Mutating a nanobody against ketosteroid isomerase

The target is ketosteroid isomerase from Actinomycetes: MTTPLQTLSSYNDALAAGDMDAFVALLAPEIVWHQPGSHPLSGDHTGPGAVLDLLGGFMTASAGTFQVRPTDAPRVNGDLVALPVEFSGAREGRADLAMAGTDLFRISGGLIREVWLFSADQDVENAFWA

The starting nanobody, numbered sequentially rather than by an antibody scheme: QVQLVESGGGLVQAGGSLKVSCAASGRTFSTYDFAWFRQAPGKEREFVSGITREGFTFYADSVKGRFTISRDNTKNTVSLQMDSLKPEDTAVYYCAALELGLGAFPRFSAKFYWGQGTQVTVSS

The predicted pose of the binder on its target:
């Protein structure tokens, strides 16, 4: 039985190989990605295709500068994994984004089934993506 | 891999309109996000507008309300309709295709493929 941490390990193996198909395979067909706030990409994104489009949207809007990186080890409670992160990006004419957040994943059966993103300052994030 | 060719540039009077287009070949069009960038003489290339595979659109603040980006997946083209043009819009306009990739979890990377550009000149 694949644990949530083993699923993250499989993802890291896909990253080491640069394998987008392997990344997509870790997304449950019924995945829901909850993007917080009130900006154009906010809301619920259902299915792997919508999740990829959301991530592509951040990269497109930021002209390729969007980044997310872990700031600490993941914390596990059953099927839930909380990952502290920092996310950053730049858009022309706006102050650069550099913000702490938390990504909460629900992972079971070797698949990522639900994601909630949390931002330290939602008003600043809303303004950055507007 | 993907090849991009811009067209439709030219000379236009201030307050006028112009449409630039980008034809994509050599790759599956529907898998890319696209963007328009522009570069005026002596300035850095700047983001103008972007459109995702599923049609989300983004605009630089300087062009919001005046420019409209669109894509046609059947003709493999991306277009930028430019209305209410100003002399400061004068630039070479570049089409770009964005390929999303992976970095270390949960990071992502992007690779841009660029066209050769089309000149837009707005006279006062």
């Amino acid at each position: 039985m694949t644990t949530p941490l083993q699923t993250l390990s499989s993802y890291n193996d896909a990253l080491a190989a640069g394998d987008m198909d392997a990344f997509v395979a870790l997304l449950a067909p019924e995945i829901v990605w909850h993007q917080p706030g009130s900006h154009p990409l906010s809301g619920d994104h259902t299915g792997p295709g919508a999740v990829l489009d959301l991530l592509g949207g951040f990269m497109t809007a930021s002209a390729g500068t969007f980044q997310v990186r872990p700031t600490d080890a993941p914390r596990v409670n059953g099927d839930l994994v909380a990952l502290p992160v920092e996310f950053s990006g730049a858009r022309e004419g706006r102050a650069d984004l550099a913000m702490a957040g938390t990504d909460l994943f629900r992972i079971s059966g070797g698949l990522i089934r639900e994601v909630w993103l949390f931002s330290a300052d939602q008003d600043v994030e809303n303004a950055f993506w507007a | 891999q993907v090849q991009l060719v811009e067209s439709g540039g030219g000379l236009v009077q201030a307050g006028g309109s112009l449409k630039v287009s980008c034809a994509a070949s050599g790759r599956t069009f529907s898998t890319y996000d696209f963007a328009w960038f522009r570069q005026a003489p002596g300035k850095e290339r700047e983001f103008v507008s972007g459109i995702t595979r599923e049609g989300f659109t983004f605009y630089a603040d300087s062009v919001k309300g005046r420019f409209t980006i669109s894509r046609d997946n059947t003709k493999n083209t991306v277009s930028l309709q430019m209305d209410s043009l100003k002399p400061e819009d004068t630039a070479v306009y570049y089409c770009a295709a964005l390929e999303l990739g992976l970095g270390a979890f949960p990071r992502f990377s992007a690779k841009f493929y660029w066209g050769q550009g089309t000149q837009v000149t707005v006279s006062s």

All structures here, and all verdicts on whether binding rises, falls or holds, are computed rather than measured.

Would E54H+L100V+F105V likely compromise the binder's hold on the target? E54 in CDR2 lies against the like-charged target D53. In CDR3, L100 rests on target M20 and L55, and F105 has no steady partner.

Prediction: Unlikely; the hold probably stays the same. H54 hydrogen-bonds to target D53, V100 loses target M20, and V105 meets target R69. Gains and losses may cancel, and the start remains the running best.

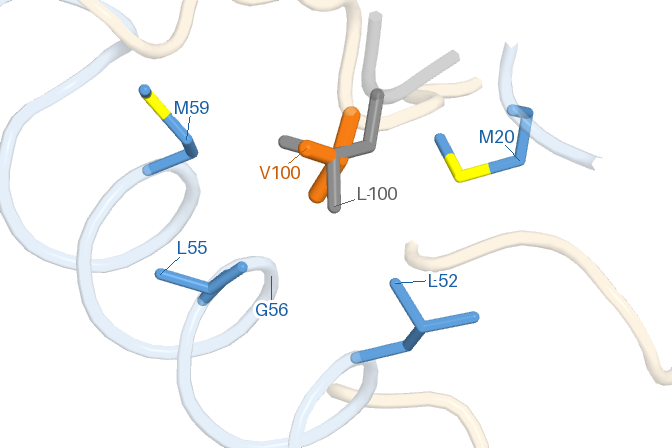
L100V near target M20 and L55, with the old side chain gray, the new one orange and target residues blue. Here and below, any dashes link polar atoms that lie close in one sampled model; the text goes by what most predictions agree on, which may be fewer bonds.

True or false: the G103Y mutant binds less tightly than the running best. G103 in CDR3 only grazes target L15.

Prediction: True, it is expected to bind less tightly. Tyrosine also just grazes that leucine, so the contacts do not explain the loss. Perhaps the loop accommodates a large ring poorly here.

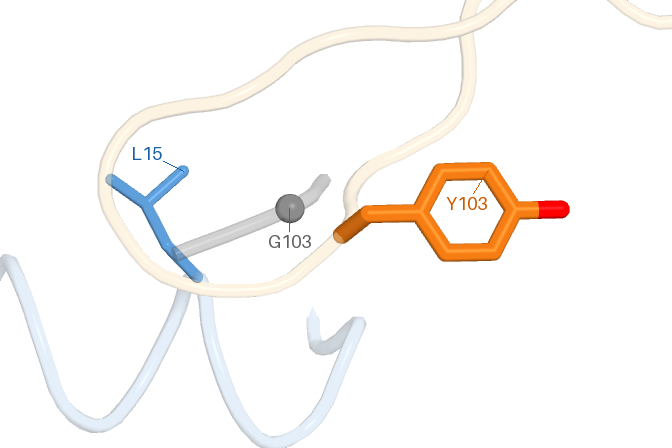
G103Y beside target L15.

Is G103N+R107G expected to increase affinity? In CDR3, G103 brushes target L15, and R107 brushes target Y11 and V68.

Prediction: No; no change is expected. N103 lightly touches target L15 and A16, and G107 target L15 and Q67, apparently trading one set of marginal contacts for another.

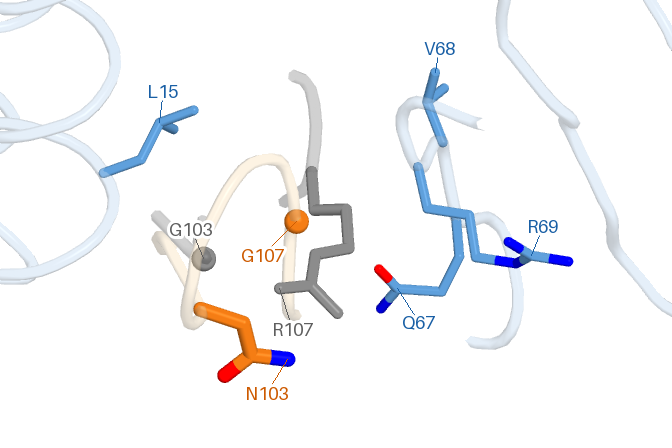
G103N+R107G with target L15, Q67, V68 and R69.

Does L98V strengthen binding? L98 in CDR3 sits against M59 and T60 on a target helix.

Prediction: Yes, modelled binding strengthens, and this mutant becomes the running best. V98 keeps only a light touch on target T60, so added contact is not the explanation. The shorter side chain may let the binder settle against the helix more comfortably.

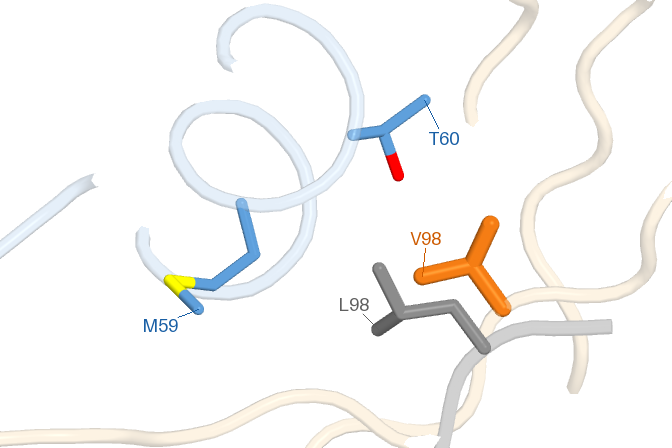
L98V beside target M59 and T60.

Does A104P+P106Y weaken the interaction? In CDR3, A104 skims target L15, and P106 lies on target V68, R69 and P70.

Prediction: No, the computed interaction is essentially unaffected. P104 stays peripheral, while Y106 meets target N12, L15 and P70. The contacts seem to move without improving, and the pair is set aside.

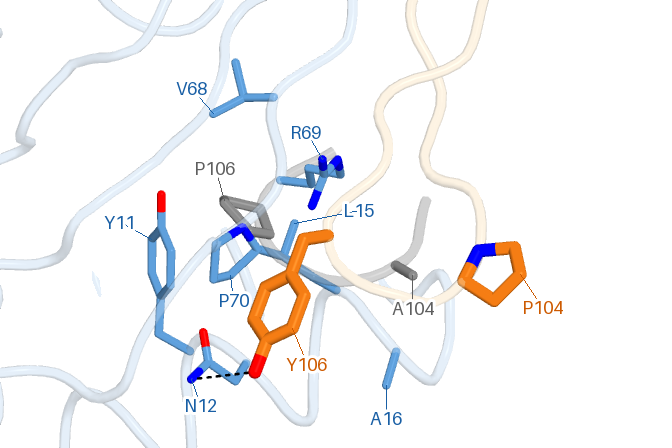
A104P+P106Y with target N12, L15, V68 and P70.

How does predicted affinity change with G50E? G50 in CDR2 just reaches target T60.

Prediction: It falls sharply, and no reliable bound arrangement emerges. Plausibly there is no room for a long, charged side chain so close to the target helix.

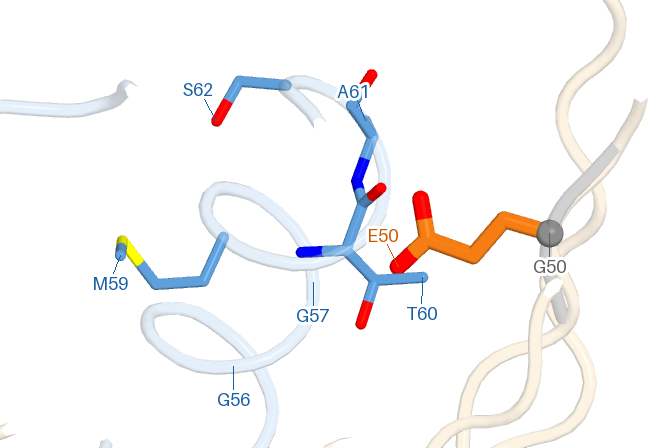
G50E laid onto the earlier design's pose, near target G57, T60 and A61.

Would F34V+L100R+F108L likely compromise the hold? F34 in CDR1 grazes target T60, L100 covers target M20, L55 and G56, and F108 in CDR3 rests on target F23 and L55.

Prediction: Yes, likely severely; the binder cannot be placed with confidence. A charge on a hydrophobic patch, a lost aromatic contact or a disturbed nanobody core could each be responsible.

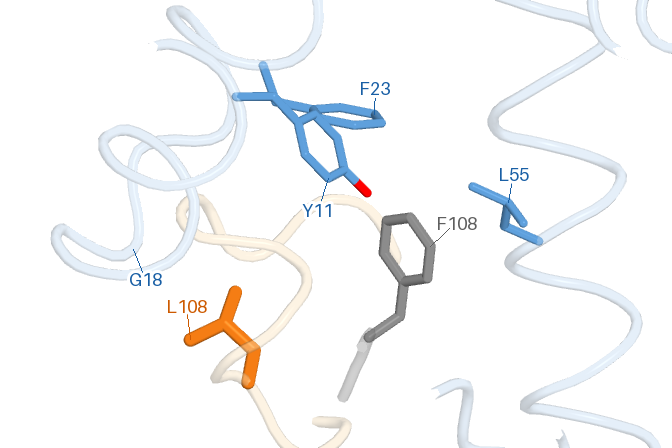
F108L laid onto the earlier design's pose, near target F23 and L55.

True or false: G103N alone, replacing the glycine that brushes target L15, binds less tightly than the running best.

Prediction: False; computed binding is roughly equal. N103 makes only glancing contact with target L15 and A16, probably too little to matter.

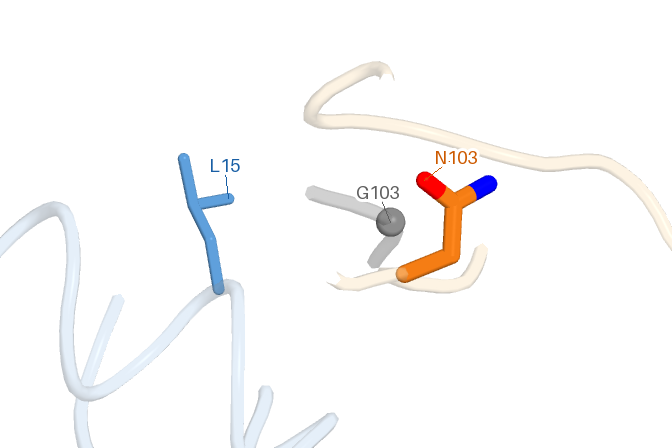
G103N beside target L15.

Is E54G+P106Y expected to increase affinity? E54 presses its negative charge near target D53, and P106 contacts target V68, R69 and P70.

Prediction: No; affinity is expected to stay level. The G54 backbone hydrogen-bonds to target D53, but binder R53 loses its salt bridge to that residue, and Y106 merely skims target L15 and V68. These losses may offset the relief from repulsion.

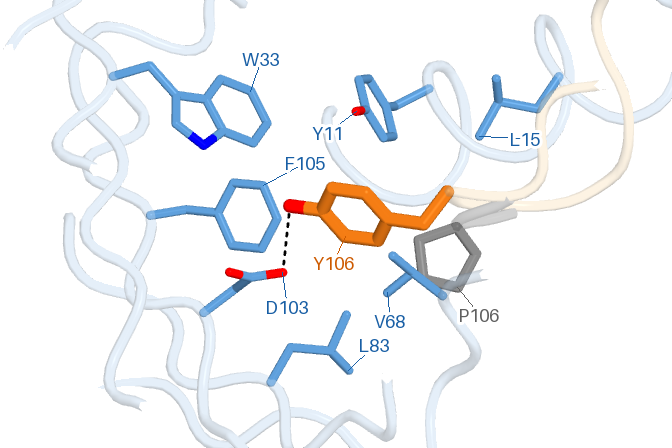
P106Y with target Y11, L15 and V68.

Does E54S+F112Y strengthen binding? E54 faces target D53, while F112 in CDR3 lies on the target loop at A63 and G64.

Prediction: No, modelled binding stays about the same. S54 hardly reaches target D53, and Y112 hydrogen-bonds to the backbone of target A63 and G64. Such bonds may only repay the cost of displacing water.

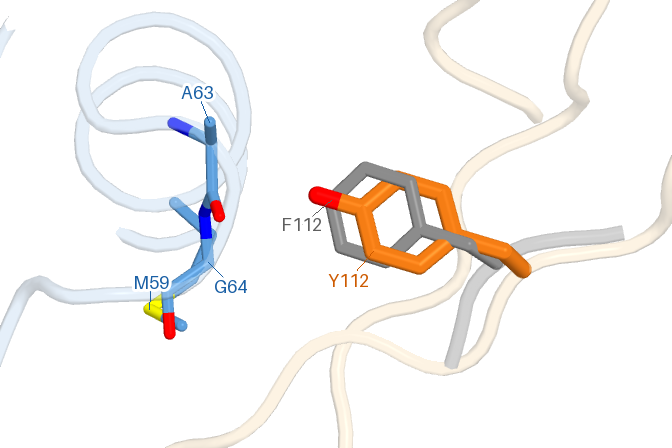
F112Y with target M59, A63 and G64.

Does G101S+G103D weaken the interaction? These CDR3 glycines lightly touch target M20 and L15, respectively.

Prediction: No, the predicted interaction is much as before. Serine and aspartate keep the same faint contacts, suggesting room for modest polar side chains but little for them to do.

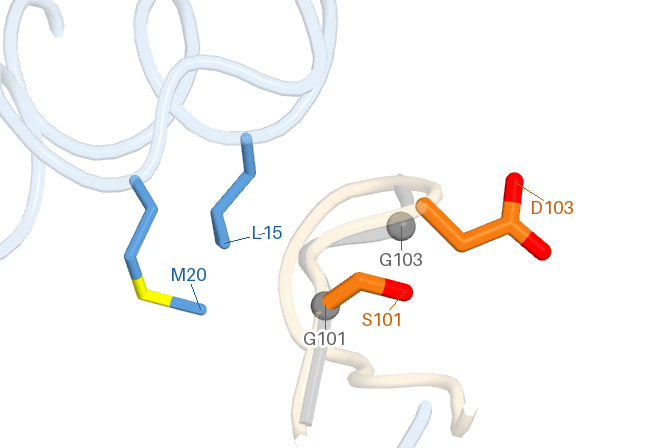
G101S+G103D beside target L15 and M20.

What happens to predicted affinity with F58I+F108Y+S109Y? F58 in CDR2 sits on target P40, L41 and A61, F108 on target F23 and L55, and S109 grazes target M59.

Prediction: It falls. I58 contacts target L41 and G57, Y108 leaves target F23 for M59 and F66 to V68, and Y109 hardly engages. Binder D33 also loses its hydrogen bond to target T60. Either phenylalanine may have been the better fit, but the effects cannot be separated.

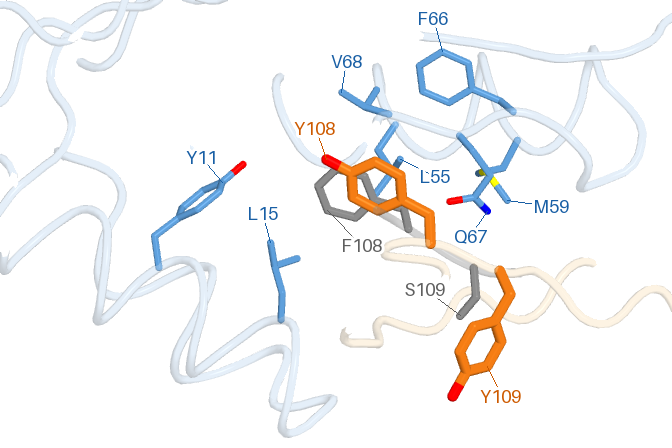
F108Y+S109Y with target L55, M59, F66, Q67 and V68.

Would L100W likely compromise the hold? L100 nestles against target M20, L55 and G56.

Prediction: Yes, a looser hold is expected. W100 adds target L52 and M59, but binder A110 loses that methionine and binder F108 picks up new partners. The bulky ring may gain its contacts by upsetting its neighbours' fit.

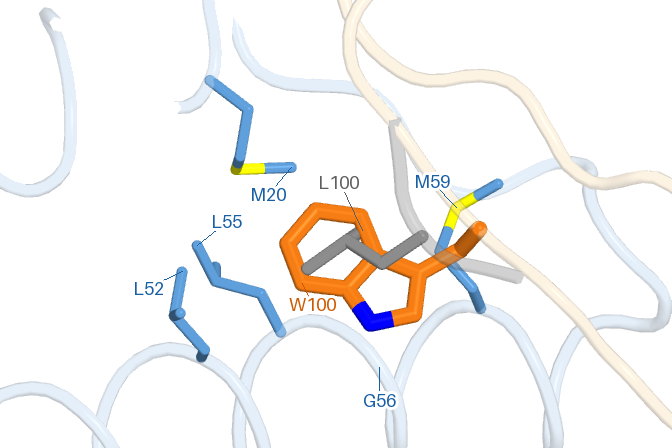
L100W among target M20, L52, L55, G56 and M59.

True or false: the F56I+A104P+P106Y mutant binds less tightly than the running best. F56 in CDR2 leans on target L41, A104 skims target L15, and P106 covers target V68 to P70.

Prediction: False; it is predicted to bind more tightly, and all three mutations are carried forward. I56 reaches target P40 as well as L41, P104 brushes target A16, and Y106 meets target N12. Since A104P+P106Y was neutral on the same background, F56I appears to make the difference, at least in their company, perhaps because its branched shape suits this target loop.

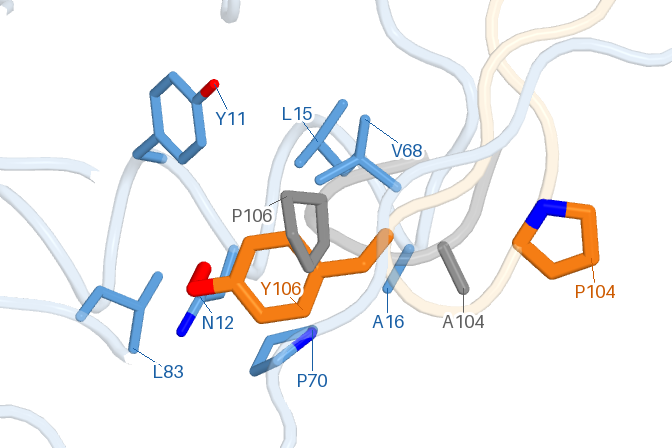
A104P+P106Y with target N12, L15, A16 and V68.

Is D33R+L100P+A110Y expected to increase affinity? D33 in CDR1 hydrogen-bonds to target T60, L100 contacts target M20, L52, L55 and G56, and A110 in CDR3 rests on target M59.

Prediction: No; a large decrease is expected, with no dependable model of the complex. Arginine and tyrosine may crowd the target helix, and proline may distort CDR3, but none can be singled out.

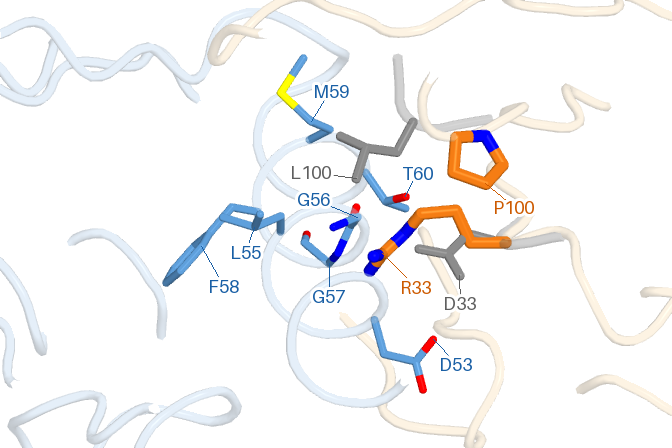
D33R+L100P laid onto the earlier design's pose, near target L55, G56, M59 and T60.

Does E54G+G103N strengthen binding? E54 still sits against the acidic target D53, and G103 brushes target L15.

Prediction: Yes, computed binding strengthens, giving a new running best. G54 replaces the like-charge contact with a backbone hydrogen bond to target D53, although binder R53 loses its salt bridge. N103 stays marginal, and binder Y106 gains a backbone bond to target V68. Relieved repulsion may help, but both mutations appeared earlier in neutral mutants, so the benefit seems to depend on their pairing or surroundings.

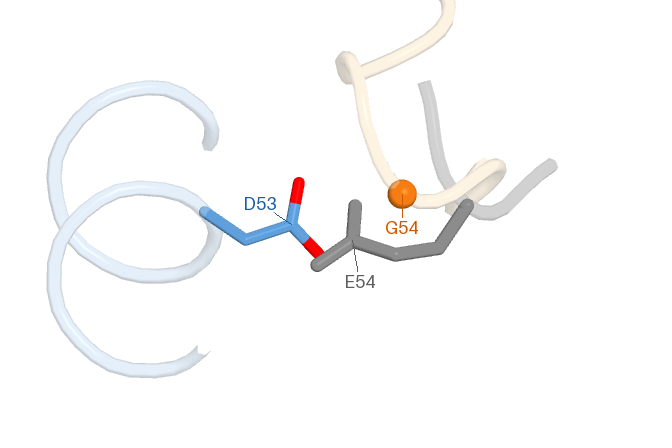
E54G beside target D53.

Does G101R+Y106F+R107G weaken the interaction? G101 grazes target M20, and Y106 lies along target Q67 to R69. R107 contacts target L15 and V68, hydrogen-bonds to target Y11 and forms a salt bridge with target D103.

Prediction: No, the modelled interaction is essentially unchanged, and the running best stands. All three new residues make only faint contact. The contacts leave this result unexplained; possibly the lost bonds contribute little net energy.

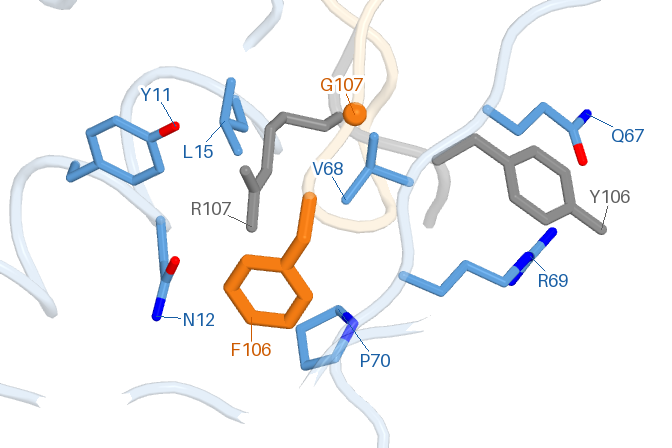
Y106F+R107G with target Y11, L15, Q67, V68 and R69.

How does predicted affinity respond to F58N+P104V+F108L? F58 covers target P40, L41, G57 and A61, P104 rests on target L15 and A16, and F108 on target F23, L55 and M59.

Prediction: It drops steeply, and the binder shifts position. N58 hydrogen-bonds to target T60 but leaves target P40 and L41, V104 only skims target A16, and L108 loses target F23. Binder D33 also lets go of target T60. Removing two aromatic anchors is a plausible cause, though no mutation is isolated.

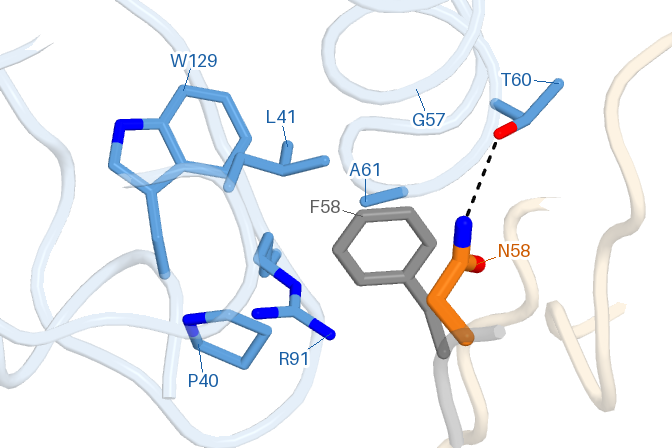
F58N with target P40, L41, G57, T60 and A61.

The overall best carries E54G+F56I+L98V+G103N+A104P+P106Y and is predicted to bind far better than the start, with a confidently modelled interface: QVQLVESGGGLVQAGGSLKVSCAASGRTFSTYDFAWFRQAPGKEREFVSGITRGGITFYADSVKGRFTISRDNTKNTVSLQMDSLKPEDTAVYYCAAVELGLNPFYRFSAKFYWGQGTQVTVSS

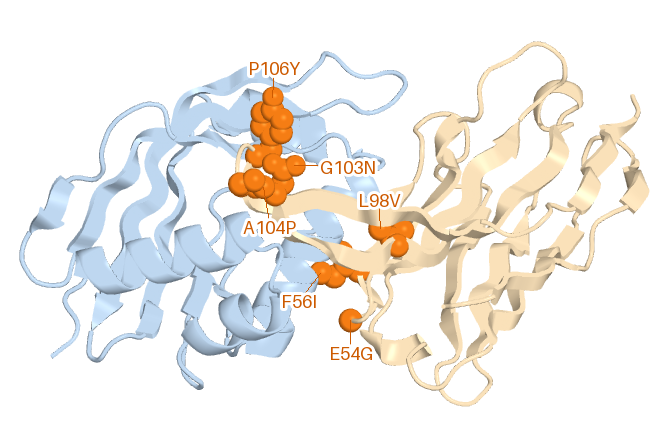
The whole final complex, with the target pale blue, the binder pale orange and side chains that differ from the start as orange spheres.

So what does this target want from a binder? The predictions favor hydrophobic CDR3 side chains, L100, L102 and F108, over the patch formed by target L15, M20, F23, L55 and M59. They favor a branched I56 and an aromatic F58 against target P40 and L41. Along the target helix, they favor compact residues: D33 hydrogen-bonding to target T60, G50 and V98 beside it, and T52 and, in the final context, G54 bonding to target D53.

Binder positions 101, 106 and 107 look tolerant, as does 103 for small polar residues. The predictions argue against glutamate at 50, tryptophan at 100 and tyrosine at 103. Less certainly, since the evidence comes from combined mutations, they discourage replacing D33, F58 or F108, enlarging A110, or putting arginine or proline at 100. Overall, they reward side chains that fit more than side chains that simply touch more of the target.